# Reading a minibinder's interface with a DUF2141 protein

The starting design is a 94-residue minibinder that lays its fourth strand and the preceding loop against a DUF2141 domain-containing protein from Caulobacteraceae.

Target: MLKTLSLAVAMTLSATGAAAAELTLEFPEVGGGGQVSIAVFDNGEGWLRRTRPVWAETRAVGAGPIRVTRDLPPGAYAVMAYHDRNANGRLDTLPVGLPTEAYGFSNNSRGLFGPPAWRQAAFQLTGSGARQLIRLR

Starting binder: MIVLERKGKRLVLIDRGDKIELWYINIEDPGEFPYIMRFDKSEPLEKRAGETLYKLMKEGKIEKAFELVEKLMEIEFKEENPEEKVEEVLKLFE

Backbone model:
Amino acid sequence: MLKTLSLAVAMTLSATGAAAAELTLEFPEVGGGGQVSIAVFDNGEGWLRRTRPVWAETRAVGAGPIRVTRDLPPGAYAVMAYHDRNANGRLDTLPVGLPTEAYGFSNNSRGLFGPPAWRQAAFQLTGSGARQLIRLR
Amino acid sequence: MIVLERKGKRLVLIDRGDKIELWYINIEDPGEFPYIMRFDKSEPLEKRAGETLYKLMKEGKIEKAFELVEKLMEIEFKEENPEEKVEEVLKLFE
């Protein structure tokens, strides 16, 4: 018996339209020039295939940490990002002469060799917002 | 560095000393994020996986190299505890 019987009191609260919530991504300790490429996904298939992110952005590395924000509907999201020191900003070209690329994922999650599974990287964006501090390593 | 291409995909393998790094790139979709694997040479299973892949790519065994990479990607997404499945798969390529 995993659940107790509950007396349900129905409270009808209707929310119309999609609310937006603020998602903040922070990438501390980024230096050495180049760019950070960021992709945010709202489902496991897109995460697995690395396709159709709901938010993708490239930011030049400057002085200090990178902080980006976006208003998105409440829901589950996952983030991948990497520091591309020498790429031309296109993912179809081989980075030339690169040192070790740093990358990271939401929840600072990790797979055995590659990106973590959706269930490890996913987090909830609620009406109060969400903040993800992601270390690129 | 070793580069192989097959059916619109590219593998780039880089030996960084303490680890072997593998990029799996969809060259037909420049907006798709690359899949990046790292095989830490200090971890026995990772070292074994990285060395197996390195050998396949160095010997120009293109189809087997892509097959191994794609199987490892699938294991990472499907398995909560992937190590045993990785060991089984690696035996097919050694």
């Amino acid at each position: 018996m995993l659940k107790t019987l509950s007396l349900a009191v129905a409270m009808t609260l209707s929310a119309t339209g999609a609310a937006a919530a603020e998602l903040t991504l922070e990438f501390p300790e980024v230096g050495g020039g180049g760019q950070v490429s960021i992709a945010v996904f709202d489902n496991g298939e897109g995460w697995l295939r690395r396709t159709r992110p709901v938010w993708a952005e490239t930011r030049a590395v400057g002085a200090g940490p990178i902080r980006v924000t976006r208003d998105l509907p409440p829901g589950a999201y996952a983030v991948m990002a990497y520091h591309d020191r020498n790429a031309n900003g296109r993912l179809d070209t081989l980075p030339v002469g690169l040192p070790t690329e740093a990358y990271g994922f939401s929840n600072n999650s990790r797979g055995l060799f590659g990106p973590p599974a959706w269930r490890q990287a996913a987090f909830q964006l609620t009406g109060s917002g969400a903040r993800q501090l992601i270390r690129l390593r | 560095m070793i580069v192989l291409e097959r059916k619109g995909k590219r593998l780039v393998l880089i030996d960084r000393g303490d680890k072997i790094e593998l990029w799996y790139i969809n060259i037909e979709d420049p907006g798709e994020f690359p899949y990046i694997m790292r095989f830490d040479k200090s971890e026995p299973l990772e070292k074994r996986a990285g060395e197996t892949l390195y050998k396949l790519m160095k010997e120009g065994k293109i189809e087997k190299a892509f097959e191994l990479v794609e199987k490892l990607m699938e294991i990472e997404f499907k398995e909560e505890n992937p190590e045993e499945k990785v060991e089984e798969v690696l035996k097919l390529f050694e």

The loop meets target R50 and Y82, while strand and helix side chains surround target F113. All structures and effects on binding are computational predictions, not measurements. Each variant mutates the template, the best design so far. Residues are the binder's unless marked as the target's.

## 1. E32G+E79P

Loop residue E32 forms a salt bridge with target R50, while E79 has no steady contact. What does replacing both do?

Predicted binding is about unchanged, and the template stays. G32 grazes target L91, and P79 meets target A117. The bridge seems dispensable, unless proline compensates.

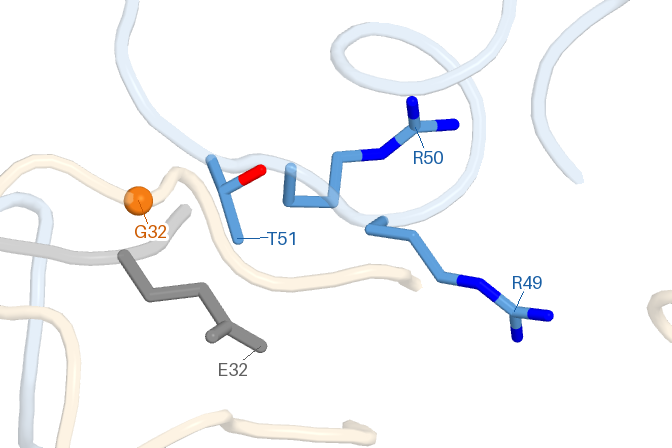
E32G, with the old residue gray, the new orange and target R49, R50 and T51 blue. Throughout, dashed lines are the polar contacts of just the one model drawn; the text follows the consensus of the predictions, so the two can differ.

## 2. R16I+P34W

Loop residue R16 hydrogen-bonds to target L98's backbone, and P34 rests on target Y82 and L91. How do isoleucine and tryptophan fare?

The calculation disfavors them. I16 loses contact, W34 keeps only target Y82, and F33 leaves target S37 and A39. Tryptophan may distort the loop.

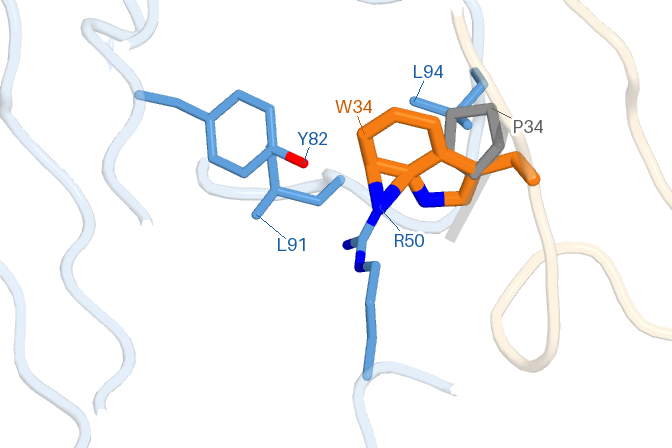
P34W near target Y82 and L91, with the old binder overlaid on the new pose.

## 3. W23H+F33I+Y35E+A49I

W23 and F33 touch target Y82, Y35 lies against target R50 and P115, and helical A49 meets target F113. What if all four change?

A far weaker binder is expected. No reliable pose emerges, so contacts cannot explain why, though removing three large aromatics plausibly costs packing.

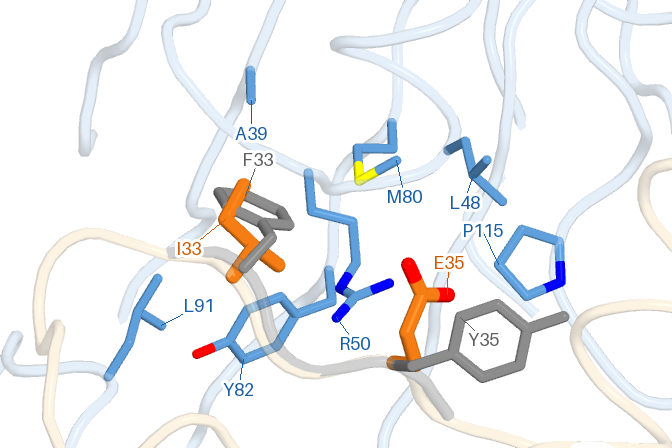
F33I+Y35E overlaid on the earlier pose, near target R50, Y82 and P115.

## 4. W23F+P30G+Y35F+R38W

Strand residue R38 hydrogen-bonds to the target backbone at E101 and R137, and P30 grazes target R90. What follows when they change alongside W23 and Y35?

The mutations are predicted to destabilize the complex. W38 trades those bonds for packing, F23 makes only glancing contacts, and F35 keeps tyrosine's partners. The added packing may not repay the losses.

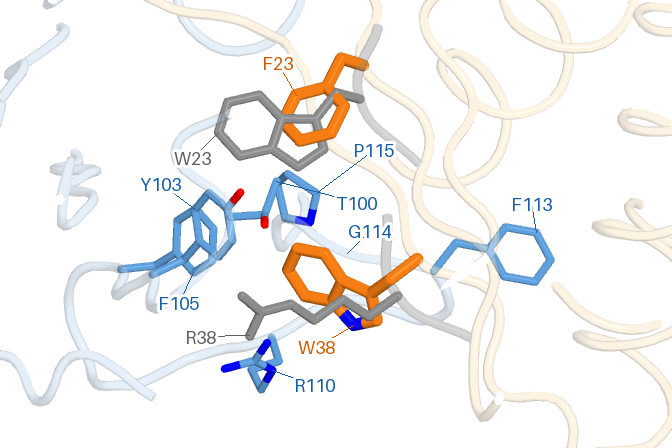
R38W+W23F near target Y103, F105, R110 and F113.

## 5. R38E+F39W

R38 also pairs backbones with target F113, which F39 touches. What do a reversed charge and a larger ring bring?

The calculation strongly disfavors them. E38 forms a salt bridge with target R110 and W39 still touches target F113, but the binder shifts and the backbone pairing disappears. That pairing probably matters more than the new bridge.

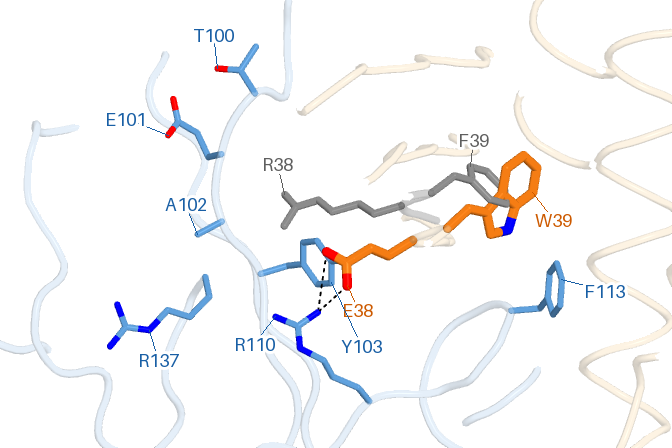
R38E+F39W near target Y103, R110 and F113.

## 6. K19N+P82D

K19 has no lasting contact, while P82, in the third helix, sits against target L112. How does this pair of mutations affect the complex?

It is predicted to destabilize it. Neither new residue holds a contact, and aspartate likely suits the target's nonpolar leucine poorly.

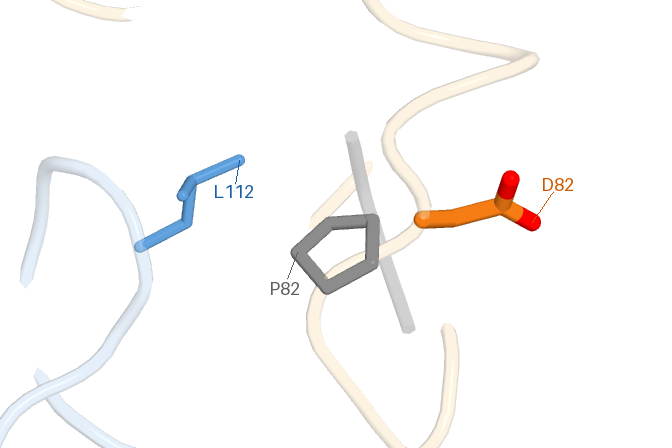
P82D beside target L112.

## 7. K19T+P34F

K19 lies off the interface, and P34 touches target Y82 and L91. What about threonine and phenylalanine?

This variant is expected to be a weaker binder. T19 stays uninvolved, F34 only brushes target L91, and F33 again leaves target S37 and A39. Large rings at position 34 appear to disturb the loop.

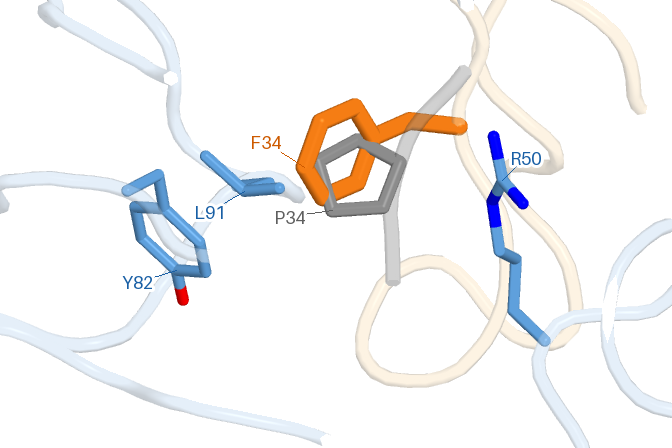
P34F near target R50, Y82 and L91.

## 8. E32Q+F33L

E32 pairs with target R50, and F33 spans a patch including target S37, A39, M80 and Y82. How do a neutral amide and a smaller hydrophobe compare?

The calculation favors this variant, which becomes the template. Q32 hydrogen-bonds to the target backbone at R49 and R50, while L33 retains target M80 and Y82. The new bonds may seat the loop better, though neither mutation is tested alone.

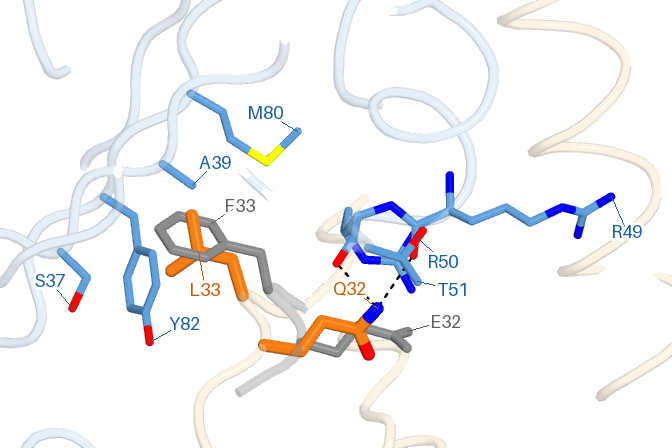
E32Q+F33L near target R49, R50, M80 and Y82.

## 9. Y24L+R38T

Strand residue Y24 skims target R50, while R38 reaches target E101 and R137. What happens with smaller side chains?

Weaker binding is expected. L24 loses contact. T38 keeps the backbone pairing and hydrogen-bonds to target Y103, but seems too short to reach arginine's other partners.

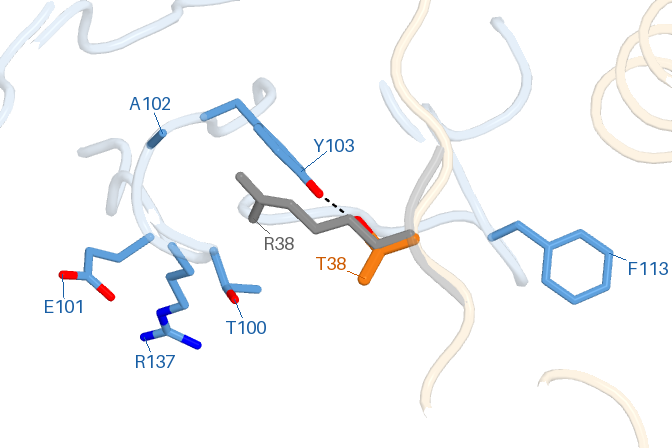
R38T near target E101, Y103 and R137.

## 10. Y35F+E76L+F77K+E80S

In the second helix, E76 bonds to the target backbone at L112 and F113, and F77 touches target L48. E80 grazes target R119. What if these change along with Y35?

The calculation disfavors the combination. F35 keeps its partners, L76 touches target L112 and F113, and K77 retains target L48 but loses a backbone bond to target R119. The pose shifts, obscuring which mutation is responsible.

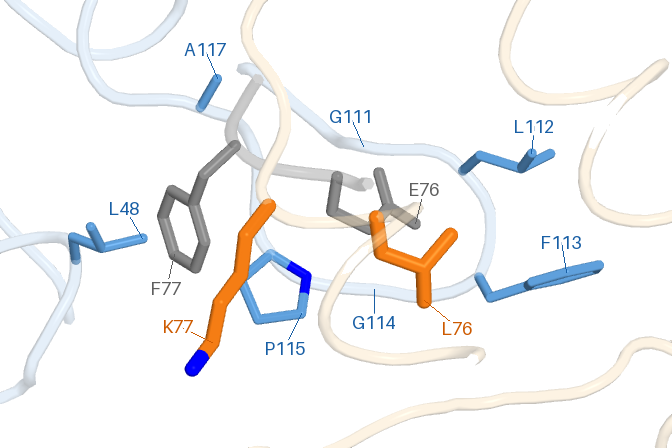
E76L+F77K near target L48, L112 and F113.

## 11. Q32N+Y35V+R38K+E46K

Q32 and Y35 contact target R50, R38 bonds to target E101 and R137, and helical E46 touches target F113. How does this set fare?

It is predicted to destabilize the complex greatly. K46 gains a bond to target L112, but N32, V35 and K38 lose target R49, P115 and R137, respectively. The losses from shorter side chains may add up.

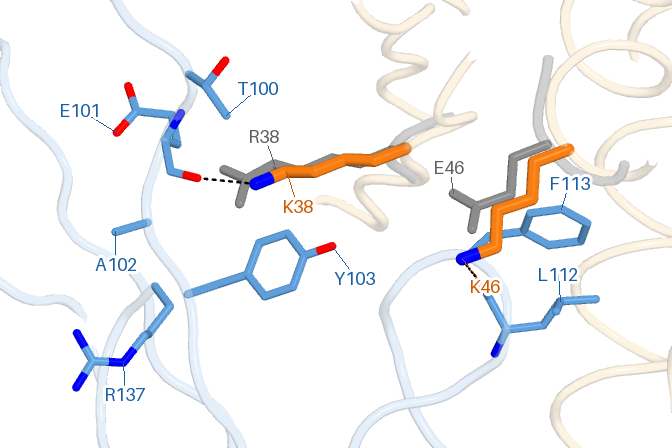
R38K+E46K near target E101, L112 and F113.

## 12. R16K+E76L

R16 rests on target T100, and E76 bonds to the target backbone at L112 and F113. What do lysine and leucine do here?

They are predicted to stabilize the complex and are carried forward. K16 only brushes target T100, while L76 lies against target F113 and G114. Nonpolar packing apparently can replace glutamate's bonds, suggesting that variant 10 suffers from its other mutations.

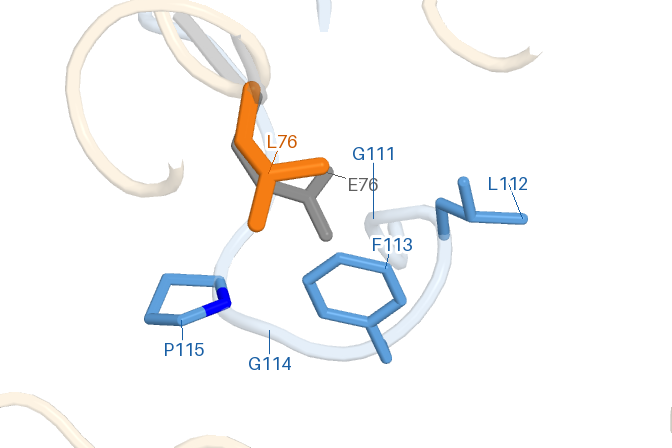
E76L near target L112, F113 and G114.

## 13. I2L+K78Y

I2, in the first strand, has no steady contact, and helical K78 hardly reaches target R119. What comes of changing them?

A stronger binder is expected, and it becomes the template. Neither new residue holds a contact, so the cause is unclear, although neighboring F77 gains packing against target W118.

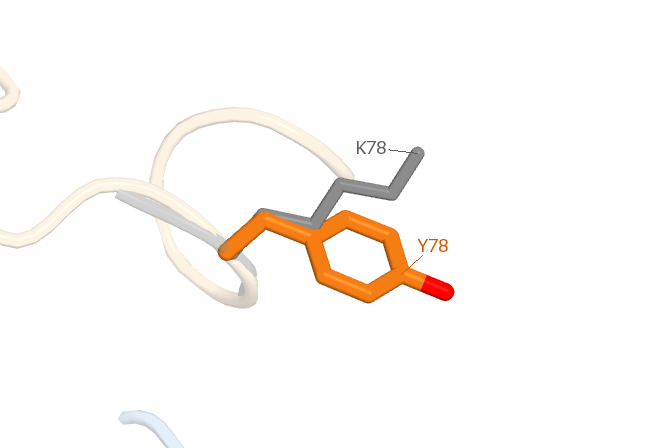
K78Y, with no target residue close enough to draw.

## 14. Y24R+E43K+E46Q+L76V

Y24 and E43 lack steady contacts, while E46 and L76 both touch target F113. How does the calculation judge these replacements?

It favors them, and all four join the template. Q46 adds a hydrogen bond to target L112's backbone, V76 keeps target F113, and I36 gains a backbone bond to target Y103. K43 stays free. The gains may outweigh R24's proximity to the like-charged target R49.

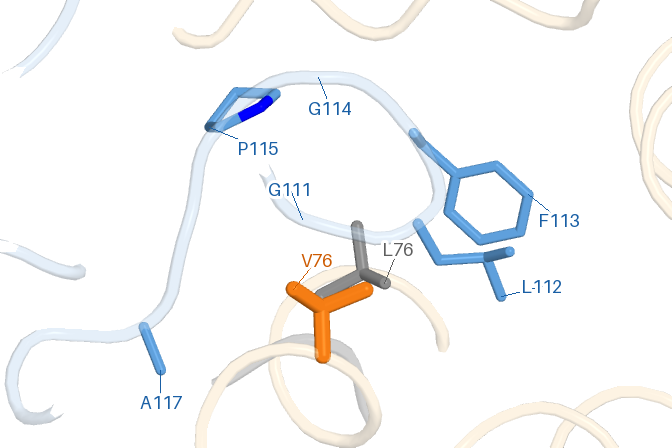
L76V near target L112, F113 and G114.

## 15. Y35M+M73F

Y35 lies against target R50 and P115, and helical M73 against target L48. What if one position loses a ring and the other gains one?

The result is expected to be a much weaker binder. M35 loses target P115, F73 scarcely meets target L48, and P34 loses its backbone bond to target Y82. Both sites may depend on shape as well as hydrophobicity.

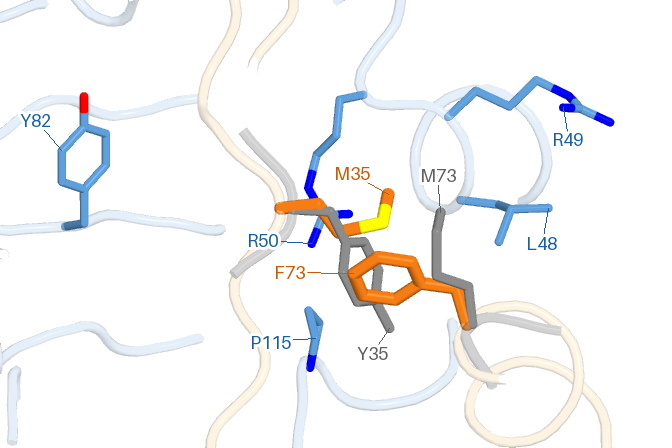
Y35M+M73F near target L48, R50 and P115.

## 16. E70Q+L72G

In the second helix, E70 forms a salt bridge with target R49, and L72 touches target F113. What do glutamine and glycine change?

They are predicted to destabilize the complex sharply. Both contacts vanish, as does E74's bridge to target R49. Glycine may also loosen the helix.

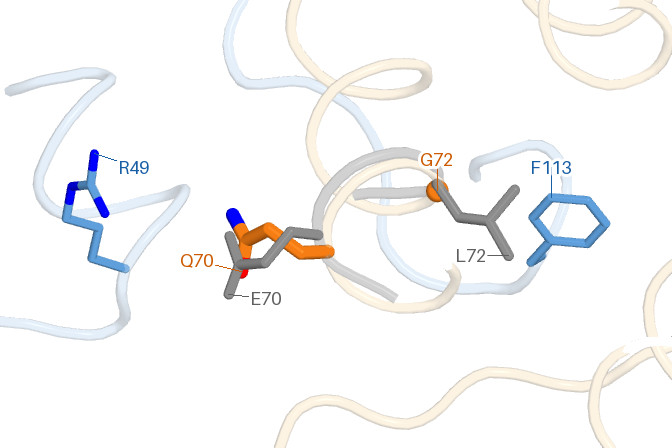
E70Q+L72G near target R49 and F113.

## 17. M37S+R38E+E74T+E80D

M37 and R38 engage target F113, E74 pairs with target R49, and E80 skims target R119. How does this variant compare?

It is heavily disfavored by the calculation. Without a dependable pose, new contacts are unknown, but the result echoes variant 5, which also carries R38E.

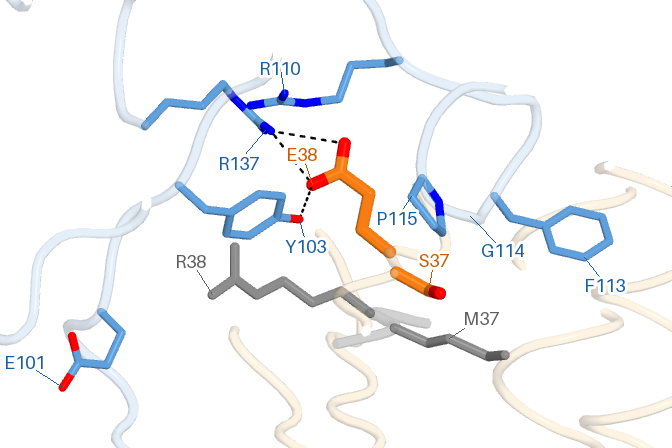
M37S+R38E near target E101, R110 and F113.

## What this target wants

Variant 14 is the best design, with far stronger predicted binding than the start and a confidently modelled interface. It carries I2L+R16K+Y24R+E32Q+F33L+E43K+E46Q+E76V+K78Y.

Final binder: MLVLERKGKRLVLIDKGDKIELWRINIEDPGQLPYIMRFDKSKPLQKRAGETLYKLMKEGKIEKAFELVEKLMEIVFYEENPEEKVEEVLKLFE

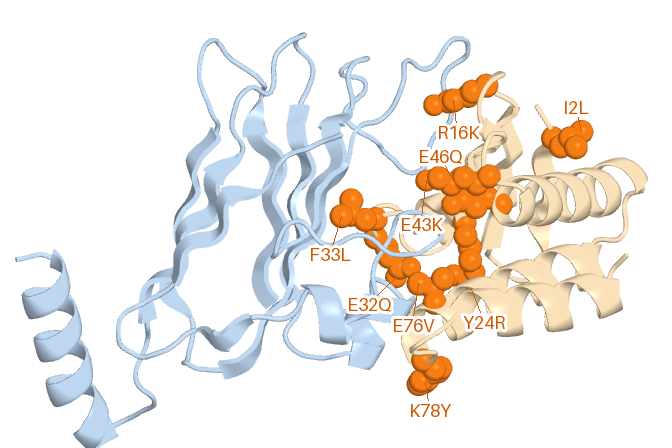
The final complex, with the target pale blue, the binder pale orange and mutated side chains as orange spheres.

Because mutations always come in groups, preferences at single positions are inferences. The predictions favor a strand with tyrosine at 35 against target R50 and P115, and arginine at 38 reaching target E101 while its backbone pairs with target F113. In the preceding loop, they favor glutamine at 32, leucine at 33 and proline at 34, covering target R50, M80 and Y82.

They also favor nonpolar side chains around target F113 (M37, F39, A49, L72, V76 and V86), with Q46 and P82 engaging target L112. M73 and aromatic F77 cover target L48, and acidic E70 and E74 complement target R49. Changes to avoid, by these predictions, are large rings at 34, replacements for Y35 or R38, aspartate at 82, and stripping contacts from 70 and 72.